The target is a metal-binding protein from Alphaproteobacteria.

Target sequence: MRFRQLAASIALSGIASAGAAQTAMTVAKDPSCGCCTAWSEIMQSAGYAVTIENTSYDALDDLKASRGVPDRMAGCHTATIEGYTIEGHVPAADIDRLLAKRPDAIGLAVPGMPMGSPGMGPETSRDAYDVILIGADGGTEVFASYPAR

Starting minibinder sequence: SKEERIEEALDEFADAVIDQLGEQLREILEEGKDVVMALVEGGASEEEIVEALEELYEDIVEEVEMTPEEADFLLFEFRRLVHKTKKALQ

Computed backbone of the complex, before any changes:
């Protein structure tokens, strides 16, 4: 009598996600800014490794100026990712597209705080807004447009 | 001039606030602008001018109920107004 056990190969294929290293993003925001925190959480959910640097408003304004963000492009917070500046409530999809294209630019901005932009309440009732590309010379052009809902 | 830059900053603030928070704030914003501009034109100190801006902010907060997002918007626009005003006075 010979028993052949089917050795189920216990290859624990550990699902080692070969984790691509998450792209690092640093967000400078006032500690009390709730919408800035909400935006940062959306970025984290989109797969970025987000670090928050609590920064007073006056220090934020100086930081934005030093990075070449024109005053008219300013939002409530500012971020960096792979050498680009991301000013304000920029959608993750547009950041992904920026990083795929890698234009010679300072980065992206959403000026102000449009309602329904990421972190500014429900998208289903959003105001119209544009995502602006800030060129290396400080010139601006529309990168994406989000119509009102 | 400093007066023109401060008046422009007040107009931009008022336009942004009315657009987002409602037309009912127009009178409060116009009265606040008049108070601030009278102080600026009268040579008031930066501290006095900033106190008048803070009074305007408090009047807005008292007038309207705001969502958390609207409150964050107002605070951002107010801090931007204060910053531009201080720079113009330097």
């Amino acid at each position: 009598m010979r028993f052949r056990q089917l050795a189920a190969s216990i290859a624990l294929s550990g699902i080692a996600s070969a984790g691509a290293a998450q792209t690092a993003m640093t967000v400078a925001k006032d500690p009390s800014c709730g919408c800035c925190t909400a935006w940062s959480e959306i970025m984290q959910s989109a797969g970025y490794a987000v670090t928050i640097e609590n920064t007073s408003y006056d220090a934020l304004d100086d930081l934005k100026a030093s990075r070449g963000v024109p005053d008219r492009m300013a939002g409530c917070h500012t971020a960096t990712i792979e050498g680009y500046t991301i000013e304000g409530h920029v959608p993750a999809a547009d950041i992904d597209r920026l990083l795929a294209k890698r234009p010679d630019a300072i980065g992206l901005a959403v000026p102000g705080m449009p309602m329904g932009s990421p972190g500014m309440g429900p998208e289903t009732s959003r105001d119209a807004y544009d995502v602006i590309l800030i060129g290396a010379d400080g010139g601006t052009e529309v990168f994406a447009s989000y119509p009102a809902r | 001039s400093k007066e023109e830059r401060i008046e422009e900053a007040l107009d931009e603030f008022a336009d942004a606030v009315i657009d987002q928070l409602g037309e009912q704030l127009r009178e409060i914003l116009e009265e606040g602008k008049d108070v601030v501009m009278a102080l600026v034109e009268g040579g008031a100190s930066e501290e006095e001018i900033v106190e008048a801006l803070e009074e305007l902010y408090e009047d807005i907060v008292e007038e309207v109920e705001m969502t958390p997002e609207e409150a964050d918007f107002l605070l951002f626009e107010f801090r931007r107004l204060v910053h531009k005003t201080k720079k113009a006075l330097q």

All structures and outcomes described here were computed from a structural model and have not been verified by measurement.

The first mutant, F76I/R80M, was predicted to bind far worse than the starting design. Both positions lie on the binder's fourth helix. Phe76 had rested against the target's Tyr57, Gly75, Cys76 and Met113, while Arg80 had only grazed its Tyr57, Asp71 and Ala74. The mutant could not be placed reliably on the target, so its contacts are unknown. A small, branched isoleucine may be a poor substitute for a flat ring, but either mutation could have been responsible. The starting design remained the running best.

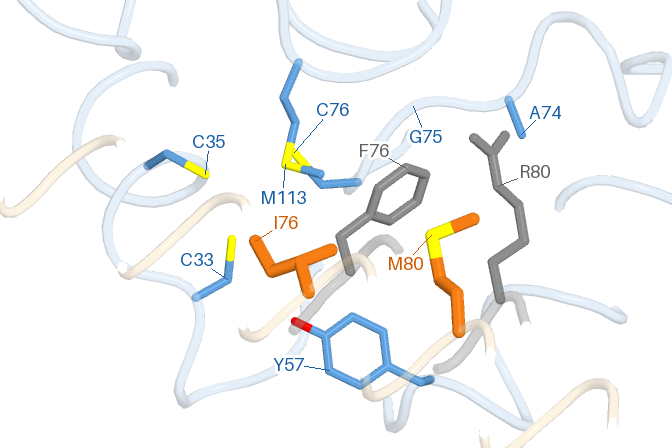
F76I/R80M, with the old side chains in gray, the new ones in orange, and target residues including Tyr57, Gly75, Cys76 and Met113 in blue. Each close-up shows one of several predicted models, with close polar atoms joined by dashes; some don't hold up in repeat predictions, and the text doesn't count them.

F76W was favored by the calculation and became the running best. Tryptophan kept the phenylalanine's contacts, extended them to the target's Ala74 and Gly112, and formed a hydrogen bond to the backbone of target Gly75. Its broader ring and its NH donor, which phenylalanine lacks, probably both helped. In this design the binder's Arg80 also lay against target Tyr57 and formed a salt bridge with target Asp71.

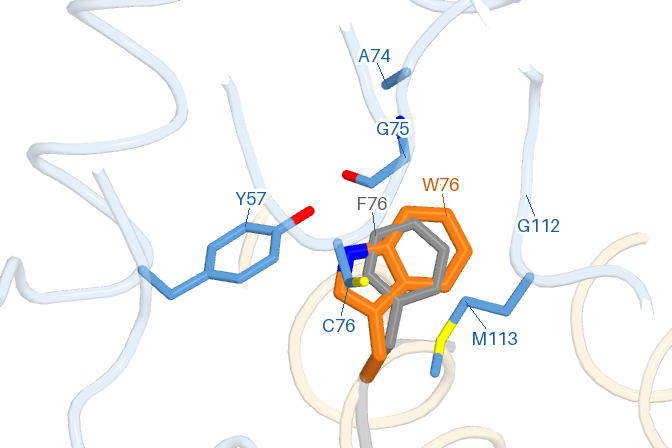
F76W among target residues Tyr57, Ala74, Gly75, Cys76, Gly112 and Met113.

With D72F, predicted affinity was far lower than for the running best. Asp72, on the binder's fourth helix, had touched target Cys35 and hydrogen-bonded to its backbone. Phenylalanine spread across the target's Ser32, Cys33, Cys35 and Met113 but could not make that bond. Binder Trp76 also lost its bond to target Gly75, although binder Gln20 gained one to target Asp127. Wider contact apparently did not make up for the loss of well-placed backbone hydrogen bonds.

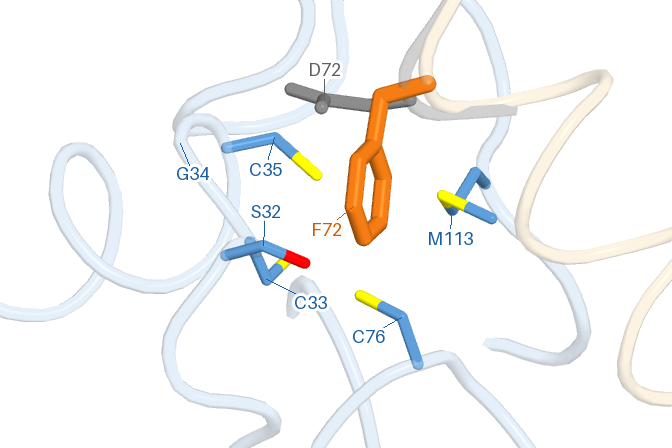
D72F beside target residues Ser32, Cys33, Cys35 and Met113.

W76Y/R80N was strongly disfavored by the calculation. Tyrosine preserved the hydrogen bond to target Gly75 but no longer reached target Ala74 or Gly112. The short, neutral Asn80 made no lasting contact, and target Asp71 lost its salt bridges with both Arg80 and Lys84 of the binder. Reduced aromatic coverage and lost charge pairing are both plausible causes, and this mutant could not separate them.

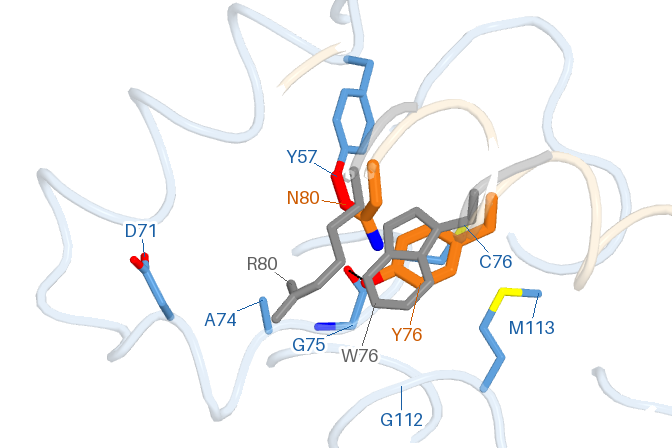
W76Y/R80N with target residues Tyr57, Asp71, Ala74, Gly75 and Gly112.

R79W/R80A was predicted to bind worse. These neighboring arginines on the fourth helix had both leaned on target Tyr57, with Arg79 pairing with target Asp30 and Arg80 with target Asp71. Trp79 retained only the contact with the tyrosine, and Ala80 had no stable partner. Losing the polar links to these acidic residues was the likely cost, though the share of each mutation is unknown.

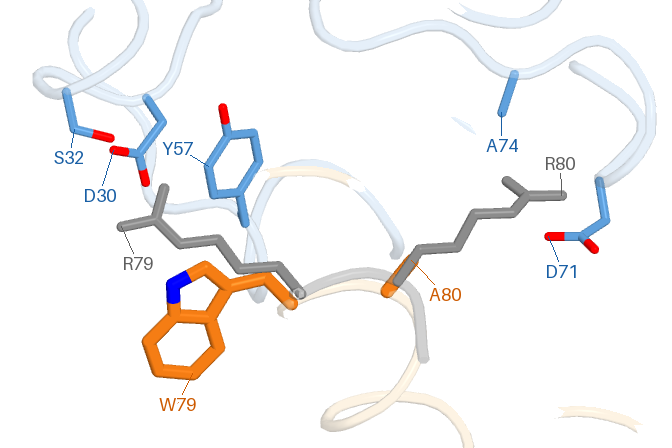
R79W/R80A near target residues Asp30, Tyr57 and Asp71.

E69P left predicted affinity about the same and was not carried forward. Glu69, early in the binder's fourth helix, had touched the target's Met120 and Gly121 without forming a salt bridge. Proline sat against target Met115 and Met120 instead, and binder Arg79 picked up a hydrogen bond to target Ser32. Proline is often tolerated near the start of a helix, and here it seems to have exchanged one modest contact for another.

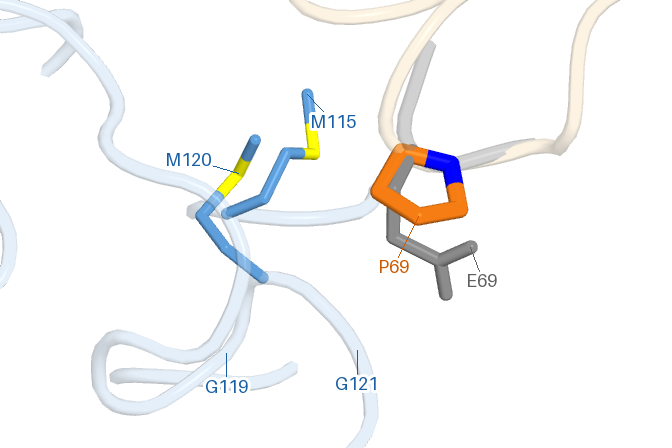
E69P beside target residues Met115, Gly119, Met120 and Gly121.

Q20Y, on the binder's first helix, was disfavored by the calculation. Gln20 had lain against target Met115. Tyrosine kept that contact and added a hydrogen bond to the backbone of target Met113, while binder Glu69 also reached target Met115. These contacts do not explain the decline, and they show that an added hydrogen bond need not raise predicted affinity.

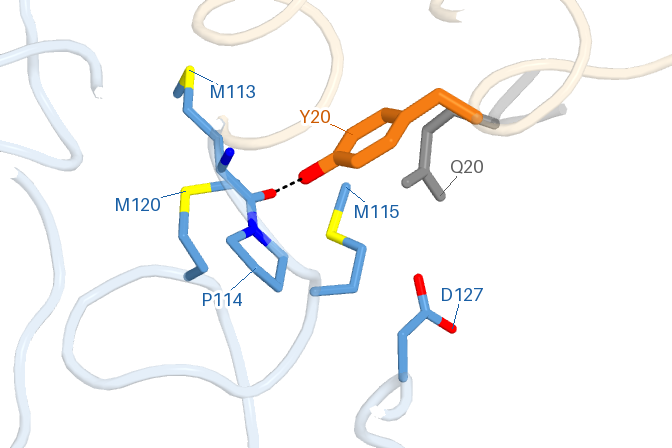
Q20Y with target residues Met113, Met115 and Asp127.

With D72R, predicted affinity fell sharply. Arginine touched the target's Gly34 and Cys35, but the aspartate's hydrogen bond to the Cys35 backbone was gone. The disturbance spread along the helix: binder Phe73 lost contact with target Met113, and binder Trp76 lost both its contact with target Tyr57 and its bond to target Gly75. Together with D72F, this suggests that the short aspartate helped seat the helix in a way that bulkier side chains could not.

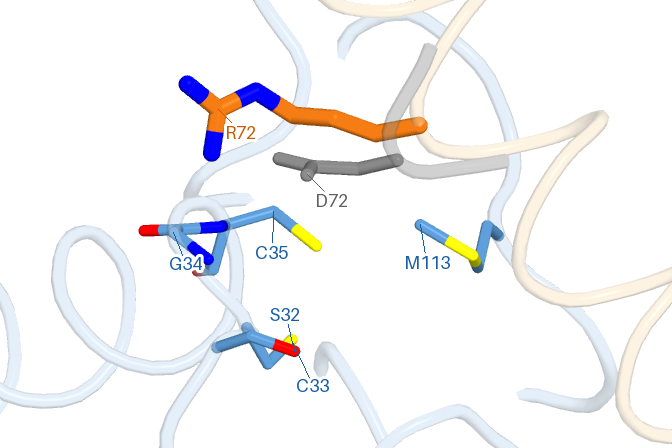
D72R near target residues Gly34, Cys35 and Met113.

H83R was neither favored nor disfavored, and the running best kept its histidine. Farther along the fourth helix, His83 had contacted the target's Tyr57, Asp58 and Asp61, hydrogen-bonding to both aspartates. Arginine engaged only Asp61, now through a salt bridge, while binder Arg79 lost its pairing with target Asp30. The new charge pair may have roughly balanced what was given up.

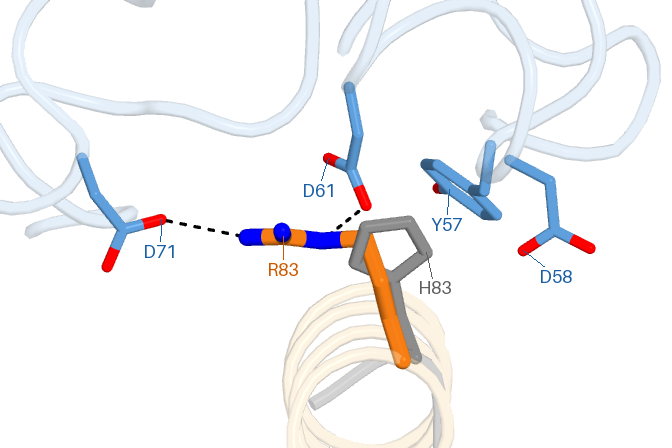
H83R with target residues Tyr57, Asp58 and Asp61.

R80L was predicted to bind worse than the running best. Leucine found no consistent contact to replace the arginine's hold on target Tyr57 and Asp71. Nearby, binder Arg79 switched its salt bridge from target Asp30 to Asp58, and binder His83 lost its contact with target Tyr57 and its hydrogen bond to target Asp58. As a single mutation, this showed that Arg80 mattered to the prediction in its own right, perhaps partly by keeping its neighbors in place.

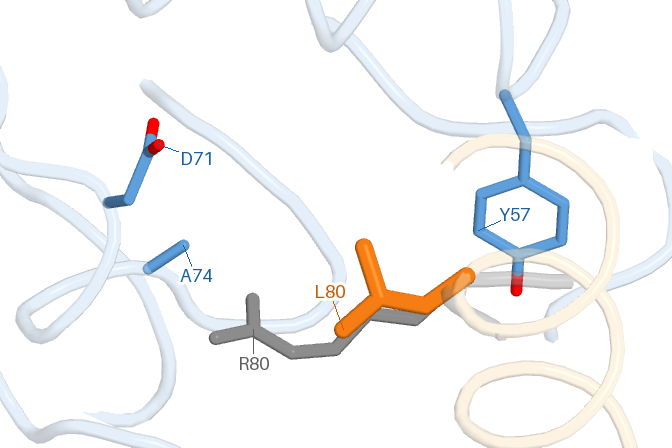
R80L beside target residues Tyr57, Asp71 and Ala74.

For W76F/R79K, predicted affinity was essentially unchanged, and neither mutation was kept. The return to phenylalanine gave up the contacts with target Ala74 and Gly112 and the hydrogen bond to target Gly75. Lys79 preserved the salt bridge with target Asp30 and the contact with target Tyr57, and also nestled against the aspartate. Since tryptophan alone had been favored over phenylalanine, lysine may have offset the reversal, but R79K was not tested separately.

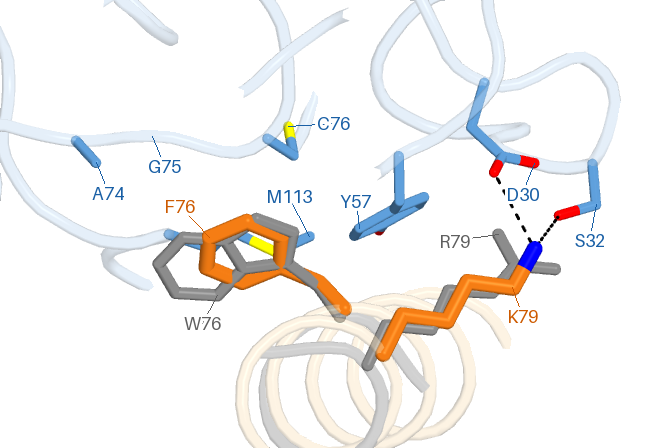
W76F/R79K among target residues Asp30, Tyr57, Gly75, Cys76 and Met113.

R80I was disfavored by the calculation. Isoleucine still touched target Tyr57 but could not pair with target Asp71, which also lost its salt bridge with binder Lys84. In addition, binder Trp76 lost its contact with target Tyr57 and its hydrogen bond to target Gly75. Neither leucine nor isoleucine had matched arginine, which suggests that this position benefited from a charged tip as well as a nonpolar stem.

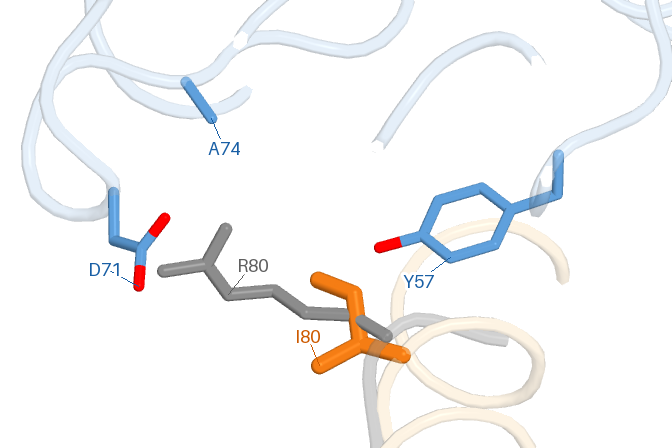
R80I with target residues Tyr57, Asp71 and Ala74.

R79D/R80L was predicted to bind much worse. It removed the arginines that had paired with target Asp30 and Asp71, and no dependable bound arrangement emerged from which to read new contacts. R80L alone had been less damaging, so the aspartate probably added to the harm. Repulsion is a reasonable guess, since it put a negative charge at a position that had faced target Asp30.

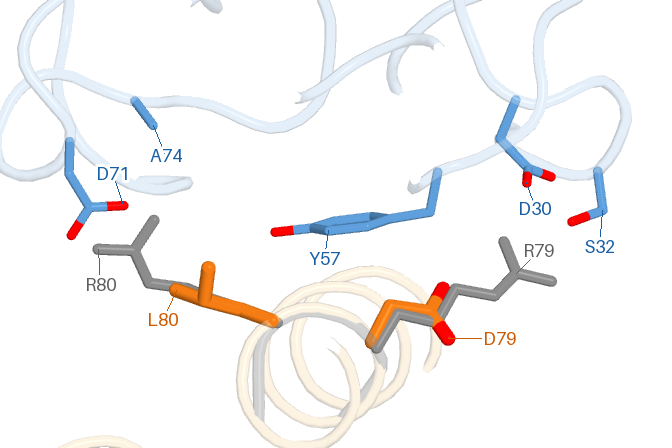
R79D/R80L laid onto the earlier design's pose, with target residues Asp30, Tyr57 and Asp71.

Q20F/E70D had a lower predicted affinity than the running best. The binder's Gln20, on the first helix, and Glu70, on the fourth, had both rested against target Met115. Phe20 kept that contact and added target Met120, whereas the shorter Asp70 scarcely reached Met115. The shortening may have cost useful packing, but a ring at position 20 had already been disfavored in Q20Y, so either mutation could have contributed.

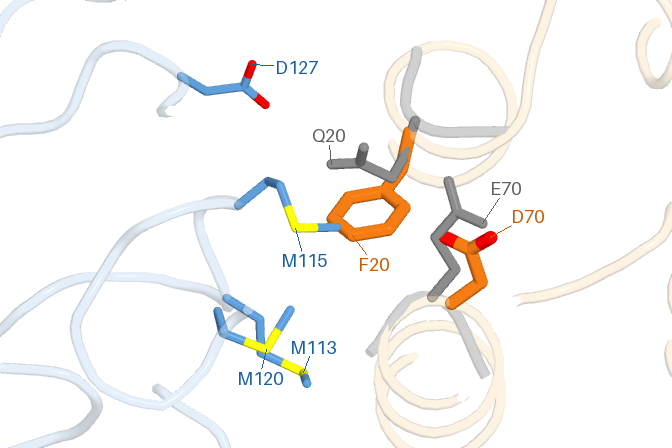
Q20F/E70D near target residues Met113, Met115, Met120 and Asp127.

W76S gave a far lower predicted affinity. Tryptophan had spanned the target's Tyr57, its loop from Ala74 to Cys76, and its Gly112 and Met113. Serine touched only Met113, and its hydroxyl did not reproduce the hydrogen bond to target Gly75. So small a side chain presumably left much of this surface uncovered, supporting the idea that position 76 needed a large ring.

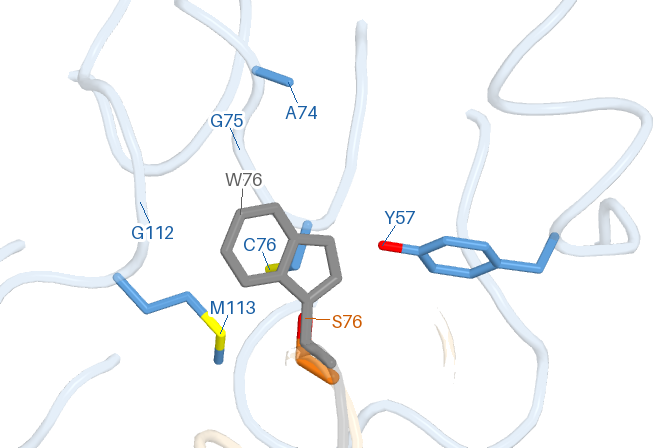
W76S among target residues Tyr57, Ala74, Gly75, Cys76, Gly112 and Met113.

E77R/R79Q was predicted to bind better, and both mutations joined F76W in the running best. On the fourth helix, Glu77 had made no persistent contact, and Arg77 only brushed target Gly112. Gln79 stayed against target Tyr57 and replaced the salt bridge to target Asp30 with a hydrogen bond. The contacts offer no clear reason for the gain. The pair made the binder's net charge less negative, which may suit a site rich in aspartates, but neither mutation can be credited alone.

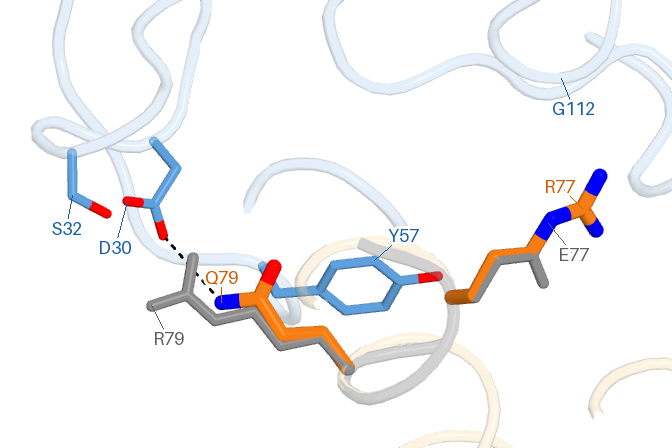
E77R/R79Q with target residues Asp30, Ser32, Tyr57 and Gly112.

D19A/E69P was predicted to bind about as well as the new running best and was not kept. Position 19, on the binder's first helix, had no lasting contact with the target as either aspartate or alanine. Pro69 retained the glutamate's contact with target Met120 but not that with target Gly121. As with E69P alone, the result suggests that little depended on having a glutamate there.

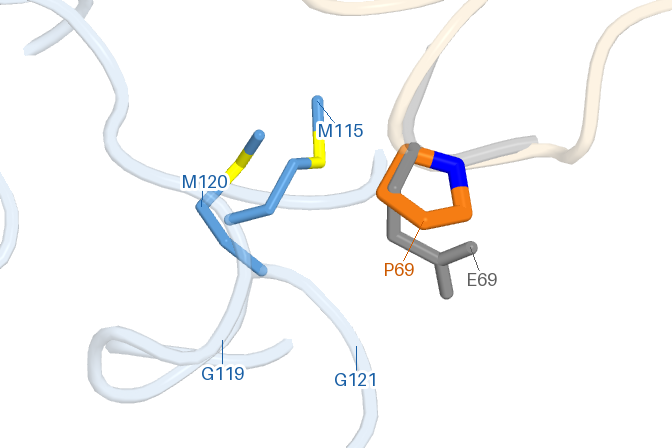
E69P near target residues Met115, Gly119, Met120 and Gly121.

The best design overall carried F76W/E77R/R79Q. It was predicted to bind far better than the starting design, and its interface was modelled with confidence.

Final minibinder sequence: SKEERIEEALDEFADAVIDQLGEQLREILEEGKDVVMALVEGGASEEEIVEALEELYEDIVEEVEMTPEEADFLLWRFQRLVHKTKKALQ

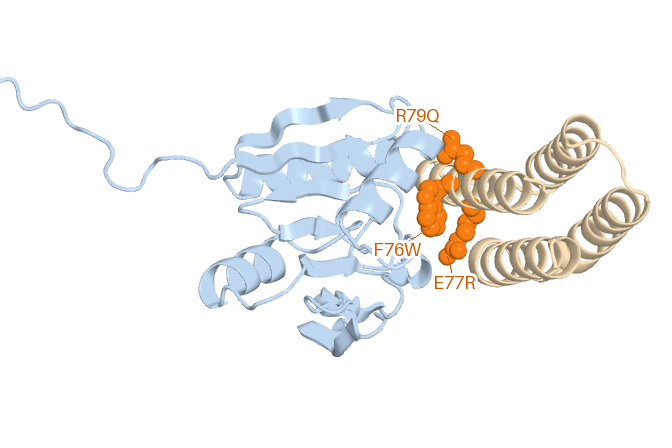
The whole final complex, with the target in pale blue, the binder in pale orange, and the side chains changed by F76W/E77R/R79Q as orange spheres.

For this target, the predictions favor an interface carried by the binder's fourth helix, especially positions 72, 76 and 80. Position 76 is best filled by a large aromatic ring, with tryptophan covering the surface between target Tyr57 and Met113 and hydrogen-bonding to the backbone of target Gly75. Position 72 suits a short aspartate that bonds to the backbone of target Cys35, and position 80 an arginine that lies against target Tyr57 and pairs with target Asp71.

Around this core, the predictions favor hydrogen-bond donors or positive charges facing the target's aspartates: glutamine, arginine or lysine at 79 for Asp30, and histidine or arginine at 83 for Asp61. Binder Lys84 pairs with target Asp71 and binder Phe73 covers target Met113 and Met115, though neither was varied. Arginine at 77 was tested only together with Gln79, and position 69 tolerates proline. The changes to avoid are a small side chain at 76, a bulky one at 72, an uncharged one at 80 and an aromatic ring at 20, and probably also a negative charge at 79.